# Substitutions in a minibinder against pear profilin

The target is profilin from Pyrus communis.

Target sequence: SWQAYVDDHLMCDIDGHHLTAAAILGHDGSVWAQSSTFPKFKPEEITAIMKDFDEPGSLAPTGLHLGGTKYMVIQGEGGAVIRGKKGSGGVTVKKTSQALVFGIYEEPLTPGQCNMIVERLGDYLIDQGL

Starting binder sequence: SVLELEAIARRYLRRVRRSRVPRHLRRLMIWELRRGIRFLRRRAAGEGGEEEEEEAEEEEAYIRAMIRRYRKVLRRYRRQ

Predicted complex (target, then binder):
């Protein structure tokens, strides 16, 4: 099930810690699965994220908004990955053919740890045609 | 060493294939282990420059963490 990807992979133990929150959404913002900690988000936030995947750089001037939190957009991979930073935490969003994979982290997890866990699941889903 | 890590990853690949881990999770675990093994083989062959070395070190750390995670997963599904 989609929830198993969230529970067993995205929210897995990483050196005694884990992501703060994680989710898998459809491109339209529909929730396929999410951690209990995933913020309540607005449809407009997902639309803006999808726009950046279609037109890389569109979020940079205004930031990535998710659940009312604003993240500074940092170097990502145009059309594939958007990465955001706020204080000691951040977010990674990976686009697949059908889904968006989200990971939210705080220290002591690093941006690199979040990126790797989120993007690796995304790469797997892409390989599976999802 | 890279060679030792590759050998460990191959051992876990065999264990996962024979495990009682649910199919969807098992397929992901197999995919990740195979990806890691390919990376470690390329690294053992001496591929990469200085900037690629930093990325390679991050990937190696991920592989080590992945194996630690998979040990826990295999233990969880060892008994019914």
């Amino acid at each position: 099930s989609w929830q198993a990807y969230v529970d067993d992979h995205l929210m897995c133990d990483i050196d005694g810690h884990h992501l703060t929150a994680a989710a898998i959404l459809g491109h339209d913002g529909s929730v396929w699965a999410q951690s209990s900690t995933f913020p309540k988000f607005k449809p407009e936030e997902i639309t803006a994220i999808m726009k950046d995947f279609d037109e890389p750089g569109s979020l940079a001037p205004t930031g990535l908004h998710l659940g009312g939190t604003k993240y500074m957009v940092i170097q990502g991979e145009g059309g594939a990955v958007i990465r955001g930073k706020k204080g000691s935490g951040g977010v990674t969003v990976k686009k697949t053919s059908q889904a968006l994979v989200f990971g939210i982290y705080e220290e002591p997890l690093t941006p690199g740890q979040c990126n790797m866990i989120v993007e690796r699941l995304g790469d797997y889903l892409i390989d599976q045609g999802l | 060493s890279v060679l030792e890590l590759e050998a460990i990853a191959r051992r876990y690949l065999r264990r996962v294939r024979r495990s009682r881990v649910p199919r969807h999770l098992r397929r992901l675990m197999i995919w990740e282990l195979r990806r890691g093994i390919r990376f470690l083989r390329r690294r053992a062959a001496g591929e990469g420059g200085e900037e690629e070395e930093e990325e390679a070190e991050e990937e190696e750390a991920y592989i080590r963490a992945m194996i630690r995670r998979y040990r826990k997963v295999l233990r969880r599904y060892r008994r019914q």

All structures and binding effects described here are computed, and none has been observed experimentally.

## Candidate 1: Glu59→Pro

Glu59→Pro is made in helix 3 of the binder, and the predicted outcome is a large decline in binding. Glu59 forms a salt bridge with target Arg120, whereas proline holds no steady contact. Proline also lacks the backbone NH that a helix needs, which probably compounds the loss. The starting sequence remains the working design.

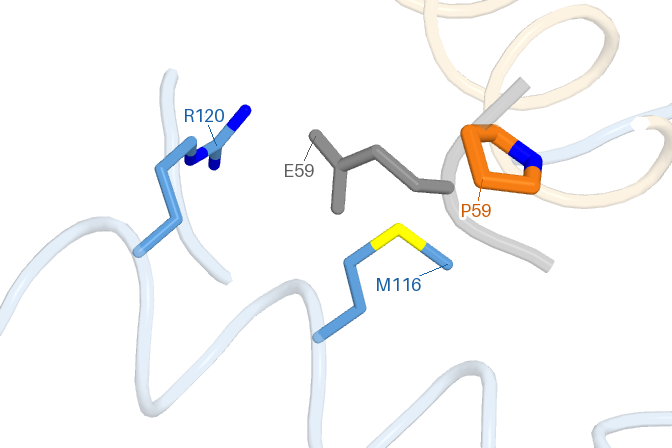
Glu59→Pro near target Met116 and Arg120, with the old side chain gray, the new one orange and target residues blue. In every panel, a dashed line is a polar contact in that particular model; only those that persist from model to model count as bonds in the text.

## Candidate 2: Glu32→Gln + Glu58→Lys + Tyr77→Phe

Following Glu32→Gln + Glu58→Lys + Tyr77→Phe, the target is expected to be bound about as well as by the working design. In helix 2, Glu32 packs against target Arg120, while glutamine only grazes it and target His9. In helix 3, Lys58 loses a faint touch on target Met116, and either ring at 77 just brushes target Asp8. The contacts involved are mostly marginal, which may explain the tie. The set is not kept.

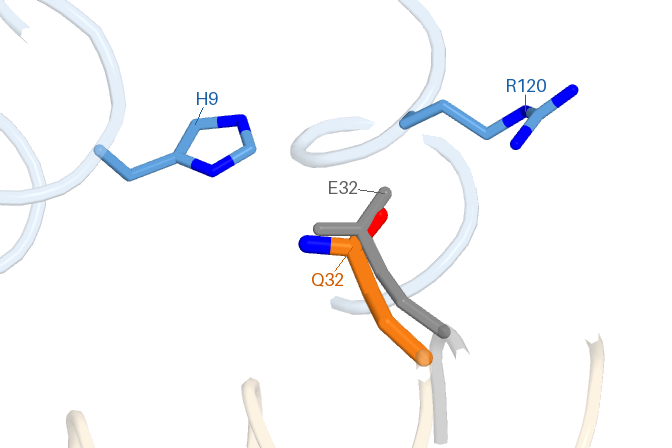
Glu32→Gln beside target His9 and Arg120.

## Candidate 3: Glu59→Ser

The model says Glu59→Ser weakens the interface. Short, uncharged serine loses the salt bridge to target Arg120 and only skims Met116. Binder Trp31 and Glu32 also stop packing on that arginine. Since serine lacks proline's backbone constraint, this milder decline suggests that the acidic side chain matters in itself. Glu59 stays.

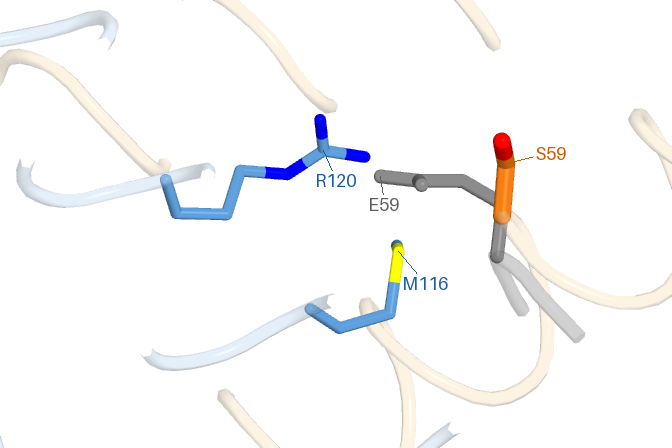
Glu59→Ser near target Met116 and Arg120.

## Candidate 4: Tyr62→Pro

Adding Tyr62→Pro to the binder should make binding much weaker. The tyrosine ring, on helix 3, lies against target Met116 and Arg120, while proline hardly reaches the arginine. Binder Glu59 loses its salt bridge to Arg120, and a new one from Glu32 does not make up for it. Lost packing and a disturbed helix are both plausible causes, and the substitution is dropped.

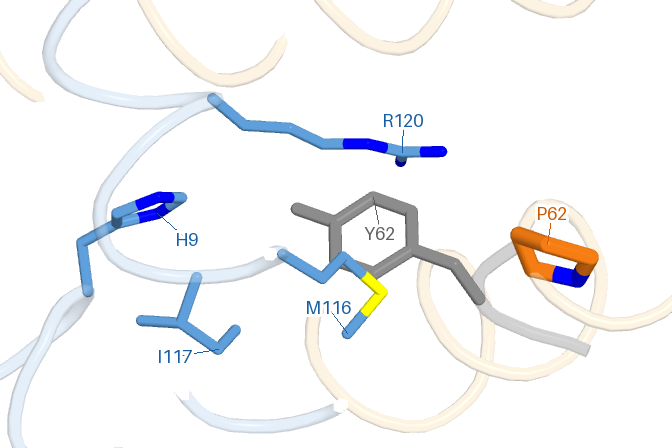
Tyr62→Pro among target His9, Met116, Ile117 and Arg120.

## Candidate 5: Leu28→Ala

Per the model, binding after Leu28→Ala falls far below that of the working design. Leu28 projects from helix 2 onto target Tyr5, His9 and Tyr124. With alanine, the binder can no longer be placed reliably on the target, so there are no new contacts to read. Leucine probably serves as a hydrophobic anchor among these rings, filling space that a methyl group cannot. It is retained.

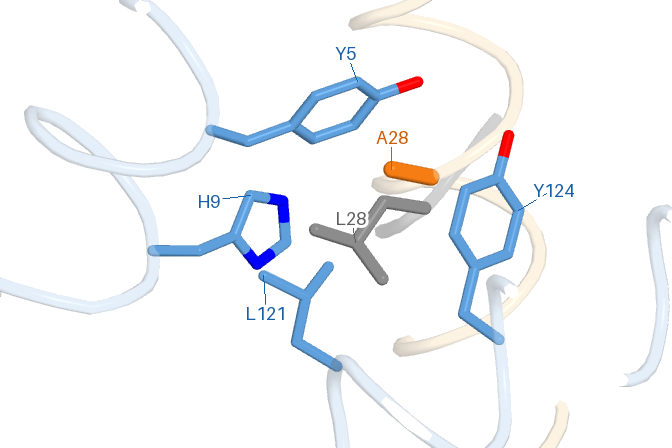
Leu28→Ala among target Tyr5, His9, Leu121 and Tyr124.

## Candidate 6: Leu25→Thr + Arg35→Lys + Arg69→Lys

Assuming the binder acquires Leu25→Thr + Arg35→Lys + Arg69→Lys, the modelled complex is less stable. In helix 2, Leu25 packs on target Asp8, but the smaller threonine makes only glancing contact with Ala4 and Asp8. Lys35 still lies against target Arg120 but lacks arginine's salt bridge to Asp123. In helix 3, Lys69 preserves the packing on target Cys12. The helix 2 losses could account for the decline, though neither is isolated. All three are discarded.

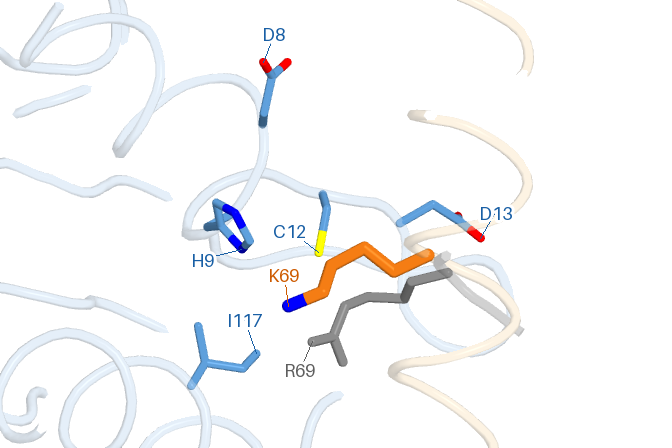
Arg69→Lys near target Asp8, His9, Cys12, Asp13 and Ile117.

## Candidate 7: Tyr62→Phe

The binder receives Tyr62→Phe, and the computed result is a decline in binding. Phenylalanine packs on target Met116 and Arg120 just as tyrosine does, so the contacts do not explain the difference. The hydroxyl is the only group removed, which suggests that a ring alone is not enough here. Tyr62 stays.

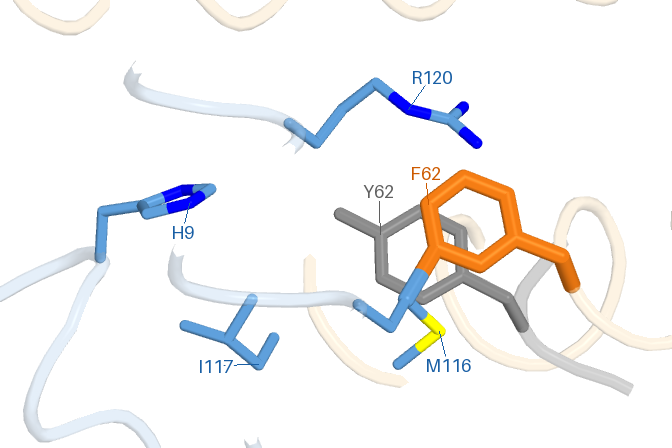
Tyr62→Phe among target His9, Met116, Ile117 and Arg120.

## Candidate 8: His24→Pro

Following His24→Pro, the target is predicted to be bound better than by the working design. His24 rests on target Ala4, whereas proline packs on Tyr5 and hydrogen-bonds to it through the binder backbone. Binder Leu28 gains contact with target Leu121, although Trp31 and Glu32 ease off Arg120.

Position 24 lies near the start of helix 2, where proline is more easily accommodated than in mid-helix, and its rigidity may steady this end. The Tyr5 contacts also appear in some candidates with histidine, so they cannot be the whole explanation. This becomes the working design.

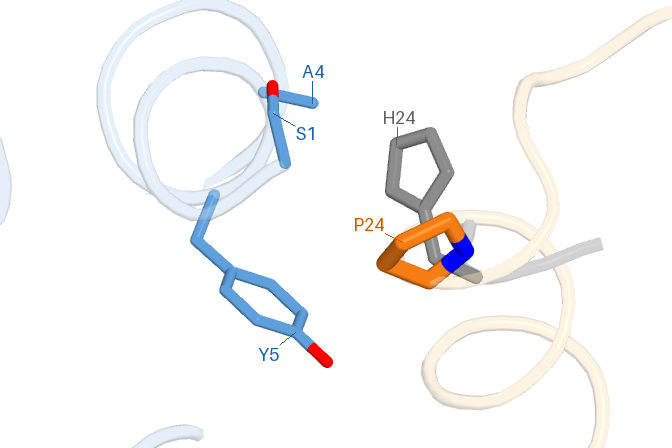
His24→Pro beside target Ser1, Ala4 and Tyr5.

## Candidate 9: Glu58→Leu

The model says Glu58→Leu leaves the strength of the interface about the same. Glu58 has no steady partner in the working design, and leucine only brushes target Met116, probably too lightly to matter. Binder Trp31 and Glu32 regain their packing on target Arg120 without evident benefit. The substitution is not adopted.

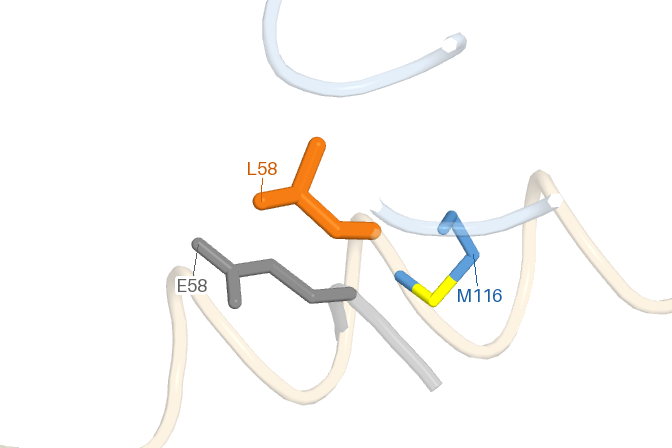
Glu58→Leu near target Met116.

## Candidate 10: Glu32→Asp + Glu59→Thr + Arg76→Tyr + Tyr77→Phe

Adding Glu32→Asp + Glu59→Thr + Arg76→Tyr + Tyr77→Phe should weaken binding greatly. Thr59 gives up the salt bridge to target Arg120, and Tyr76, late in helix 3, gives up the one to target Asp8. Tyr77 packs on and hydrogen-bonds to Asp8 in the working design, but phenylalanine scarcely meets it. Position 32 is marginal before and after. Losing polar contacts at both sites probably explains the drop, though the blame cannot be divided. None is kept.

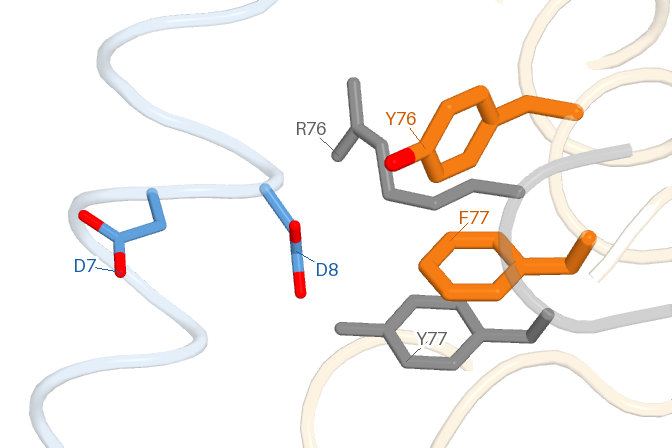
Arg76→Tyr + Tyr77→Phe near target Asp7 and Asp8.

## Candidate 11: Arg69→Gln

Per the model, binding after Arg69→Gln moves upward. Glutamine keeps arginine's packing on target Cys12 and adds a hydrogen bond to the backbone of Asp8. Binder Glu32 now packs on and hydrogen-bonds to target His9, and Trp31 returns to Arg120, while binder Lys72 loses its salt bridge to target Asp13. A shorter, neutral amide seems to fit this spot better than a long cation. Gln69 joins the working design.

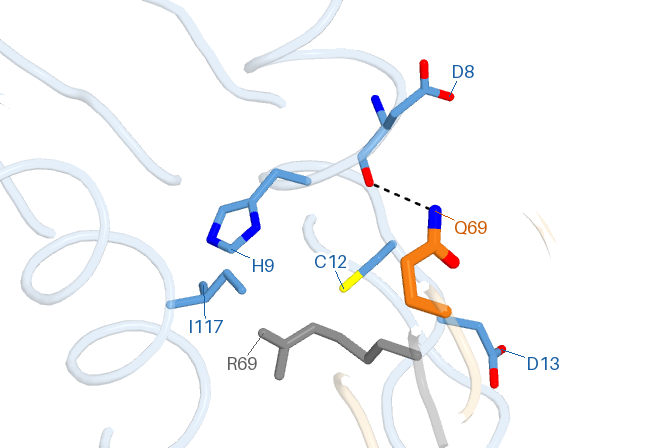
Arg69→Gln near target Asp8, His9, Cys12, Asp13 and Ile117.

## Candidate 12: Glu32→Gln

Assuming the binder acquires Glu32→Gln, the predicted complex is about as stable as before. Glu32 now packs on target His9 and Arg120, hydrogen-bonding to the first and forming a salt bridge with the second. Glutamine retains only the hydrogen bond. The salt bridge from binder Lys72 to target Asp13 returns and may offset the loss. The working design keeps Glu32.

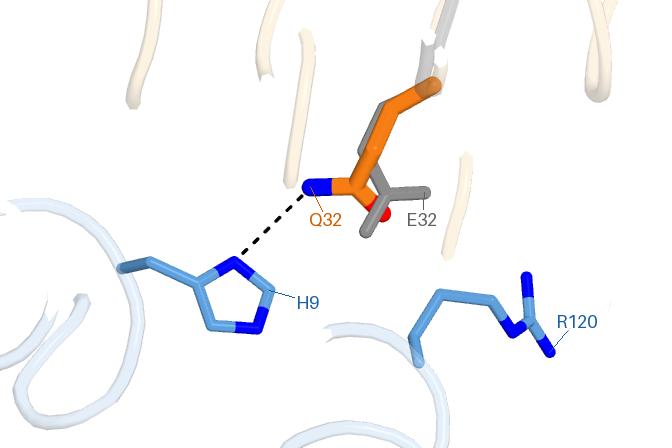
Glu32→Gln beside target His9 and Arg120.

## Candidate 13: Glu58→Leu

Glu58→Leu is made in the current working design, and the expected outcome is essentially no change in binding. Where glutamate grazes target Met116, leucine packs against both Gly112 and Met116. A nonpolar side chain matches this surface, but the added contact apparently counts for little by itself. It is not carried forward.

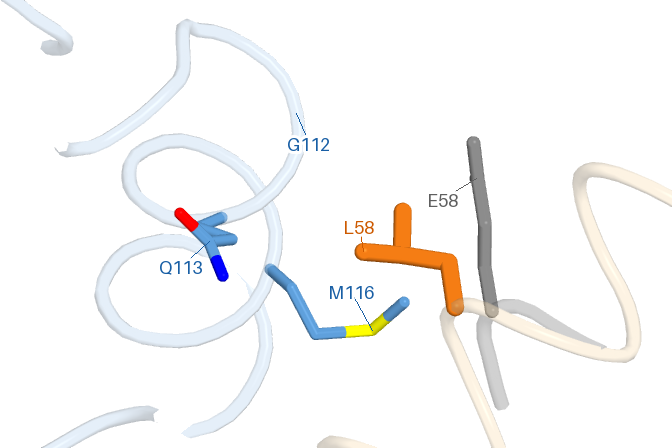
Glu58→Leu near target Gly112, Gln113 and Met116.

## Candidate 14: Tyr12→Arg + Glu58→Leu + Ala61→Arg

Following Tyr12→Arg + Glu58→Leu + Ala61→Arg, the target is computed to be bound better than by the working design. Position 12, in helix 1, has no steady target contact with either residue. Leu58 covers target Gly112, Gln113 and Met116. In helix 3, Arg61 reaches target Asp15 for a salt bridge where alanine made no lasting contact, and binder Tyr70 gains a hydrogen bond to target His9.

Leu58 alone made no difference, so the gain probably needs at least one of the arginines, perhaps acting together with it. All three enter the working design.

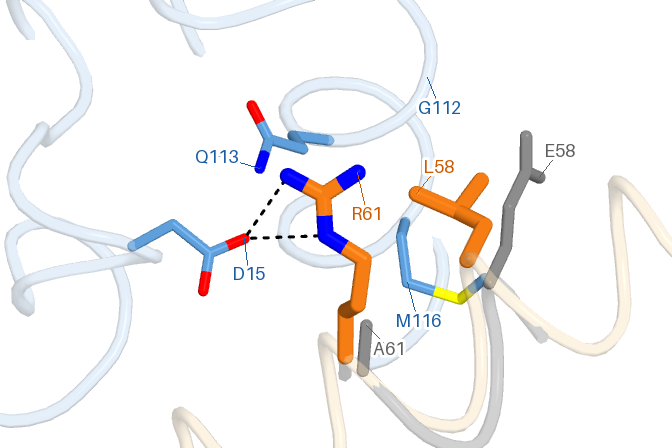
Glu58→Leu + Ala61→Arg near target Asp15, Gly112, Gln113 and Met116.

## Candidate 15: Glu32→Gln

The model says Glu32→Gln weakens the interface of this working design. Glutamine still hydrogen-bonds to target His9 and packs on Arg120, but loses the salt bridge and the packing on His9. Binder Tyr70 also loses its hydrogen bond to that histidine. The same substitution was neutral in candidate 12, so its cost seems to depend on the surrounding contacts. It is set aside.

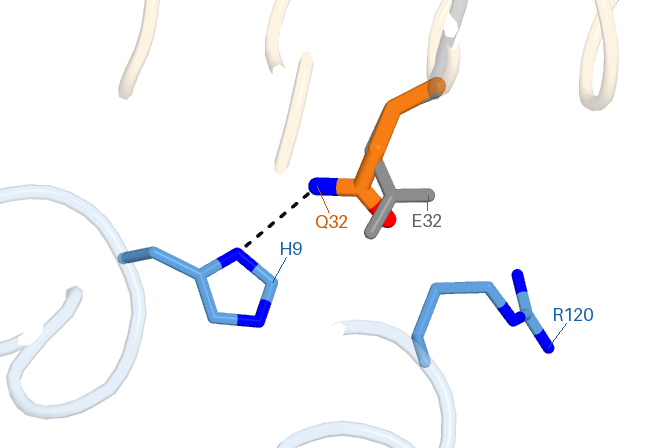
Glu32→Gln beside target His9 and Arg120.

## Candidate 16: Glu51→Arg

Adding Glu51→Arg to the binder should make binding about the same. Neither residue at this early position in helix 3 holds a steady target contact, which probably explains why reversing the charge matters so little. Binder Leu25 slips off target Ala4 at no apparent cost. The working design is unchanged.

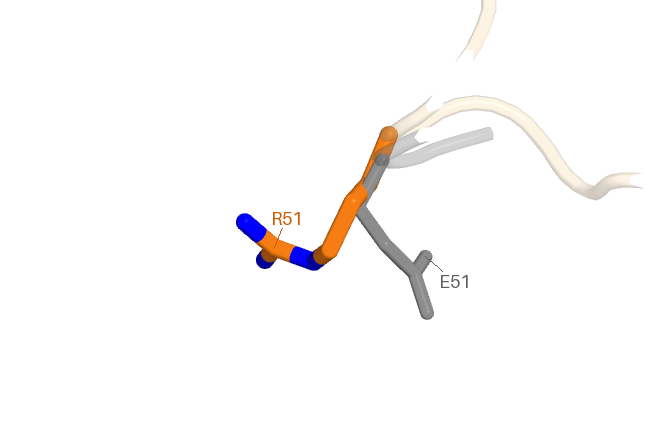
Glu51→Arg, with no target residue close enough to be drawn.

## Candidate 17: Glu32→Gln + Gly48→Leu + Arg61→Glu + Leu74→Ile

Per the model, binding after Glu32→Gln + Gly48→Leu + Arg61→Glu + Leu74→Ile rises above that of the working design. Gln32 packs on target His9 and Arg120 and hydrogen-bonds to the arginine's backbone, replacing glutamate's salt bridge and His9 hydrogen bond. Glu61 gives up the salt bridge to target Asp15 and sits near that like charge, but it packs on and hydrogen-bonds to Gln113. Position 48, in a loop, and position 74, in helix 3, have no steady target contact before or after.

Elsewhere, binder Tyr62 gains a hydrogen bond to target His9 and binder Met66 packs on it, while binder Trp31 leaves target Arg120 and gains packing on Asp127. A better fit around His9 may outweigh the lost salt bridges, but no single substitution can take the credit. All four are kept.

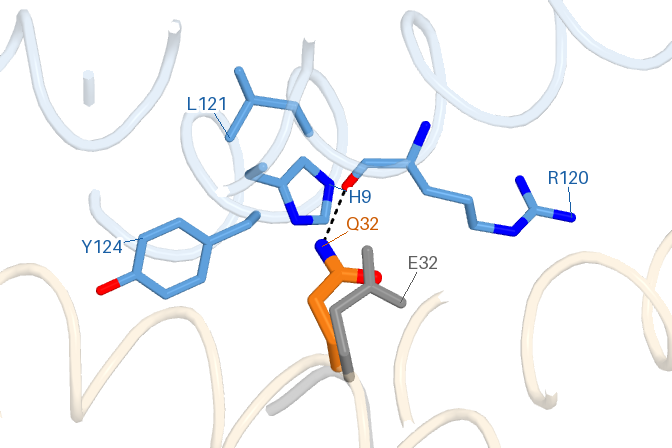
Glu32→Gln among target His9, Arg120, Leu121 and Tyr124.

## The final design

Candidate 17 is the best design overall, with a confidently modelled interface and far better predicted binding than the start. Relative to the starting sequence, it carries Tyr12→Arg + His24→Pro + Glu32→Gln + Gly48→Leu + Glu58→Leu + Ala61→Glu + Arg69→Gln + Leu74→Ile.

Final binder sequence: SVLELEAIARRRLRRVRRSRVPRPLRRLMIWQLRRGIRFLRRRAAGELGEEEEEEAELEEEYIRAMIRQYRKVIRRYRRQ

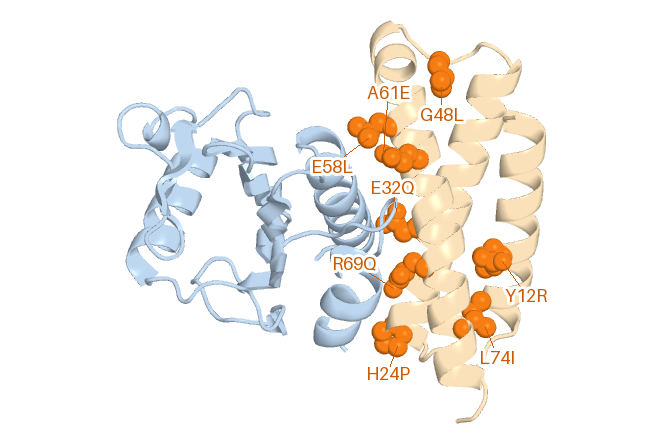
The final complex, with the target pale blue, the binder pale orange and the side chains that differ from the start as orange spheres.

## What this target wants from a binder

The predictions favor two binder helices laid across the target's terminal helices. On helix 2, they favor proline at 24 beside target Tyr5 and a bulky hydrophobic residue at 28, where leucine meets target Tyr5, His9, Leu121 and Tyr124. Binder Trp31 lies against target Asp123, Tyr124 and Asp127, though it was never varied. Glutamate and glutamine can both serve at 32, depending on context.

On helix 3, the predictions favor glutamate at 59 for target Arg120, tyrosine at 62 for packing on Met116 and a possible hydrogen bond to His9, and glutamine at 69 for the Asp8 backbone. Binder Arg68 and Arg76 pair with target Asp15 and Asp8, although neither was tested alone. Leucine fits at 58 without helping by itself, and either charge can be accommodated at 61.

The predictions argue against proline at 59 or 62, shrinking Leu28, removing the Tyr62 hydroxyl, and trading Glu59 for a short neutral residue. They also caution against judging a substitution by its salt bridges alone, since some are lost in candidates predicted to bind better.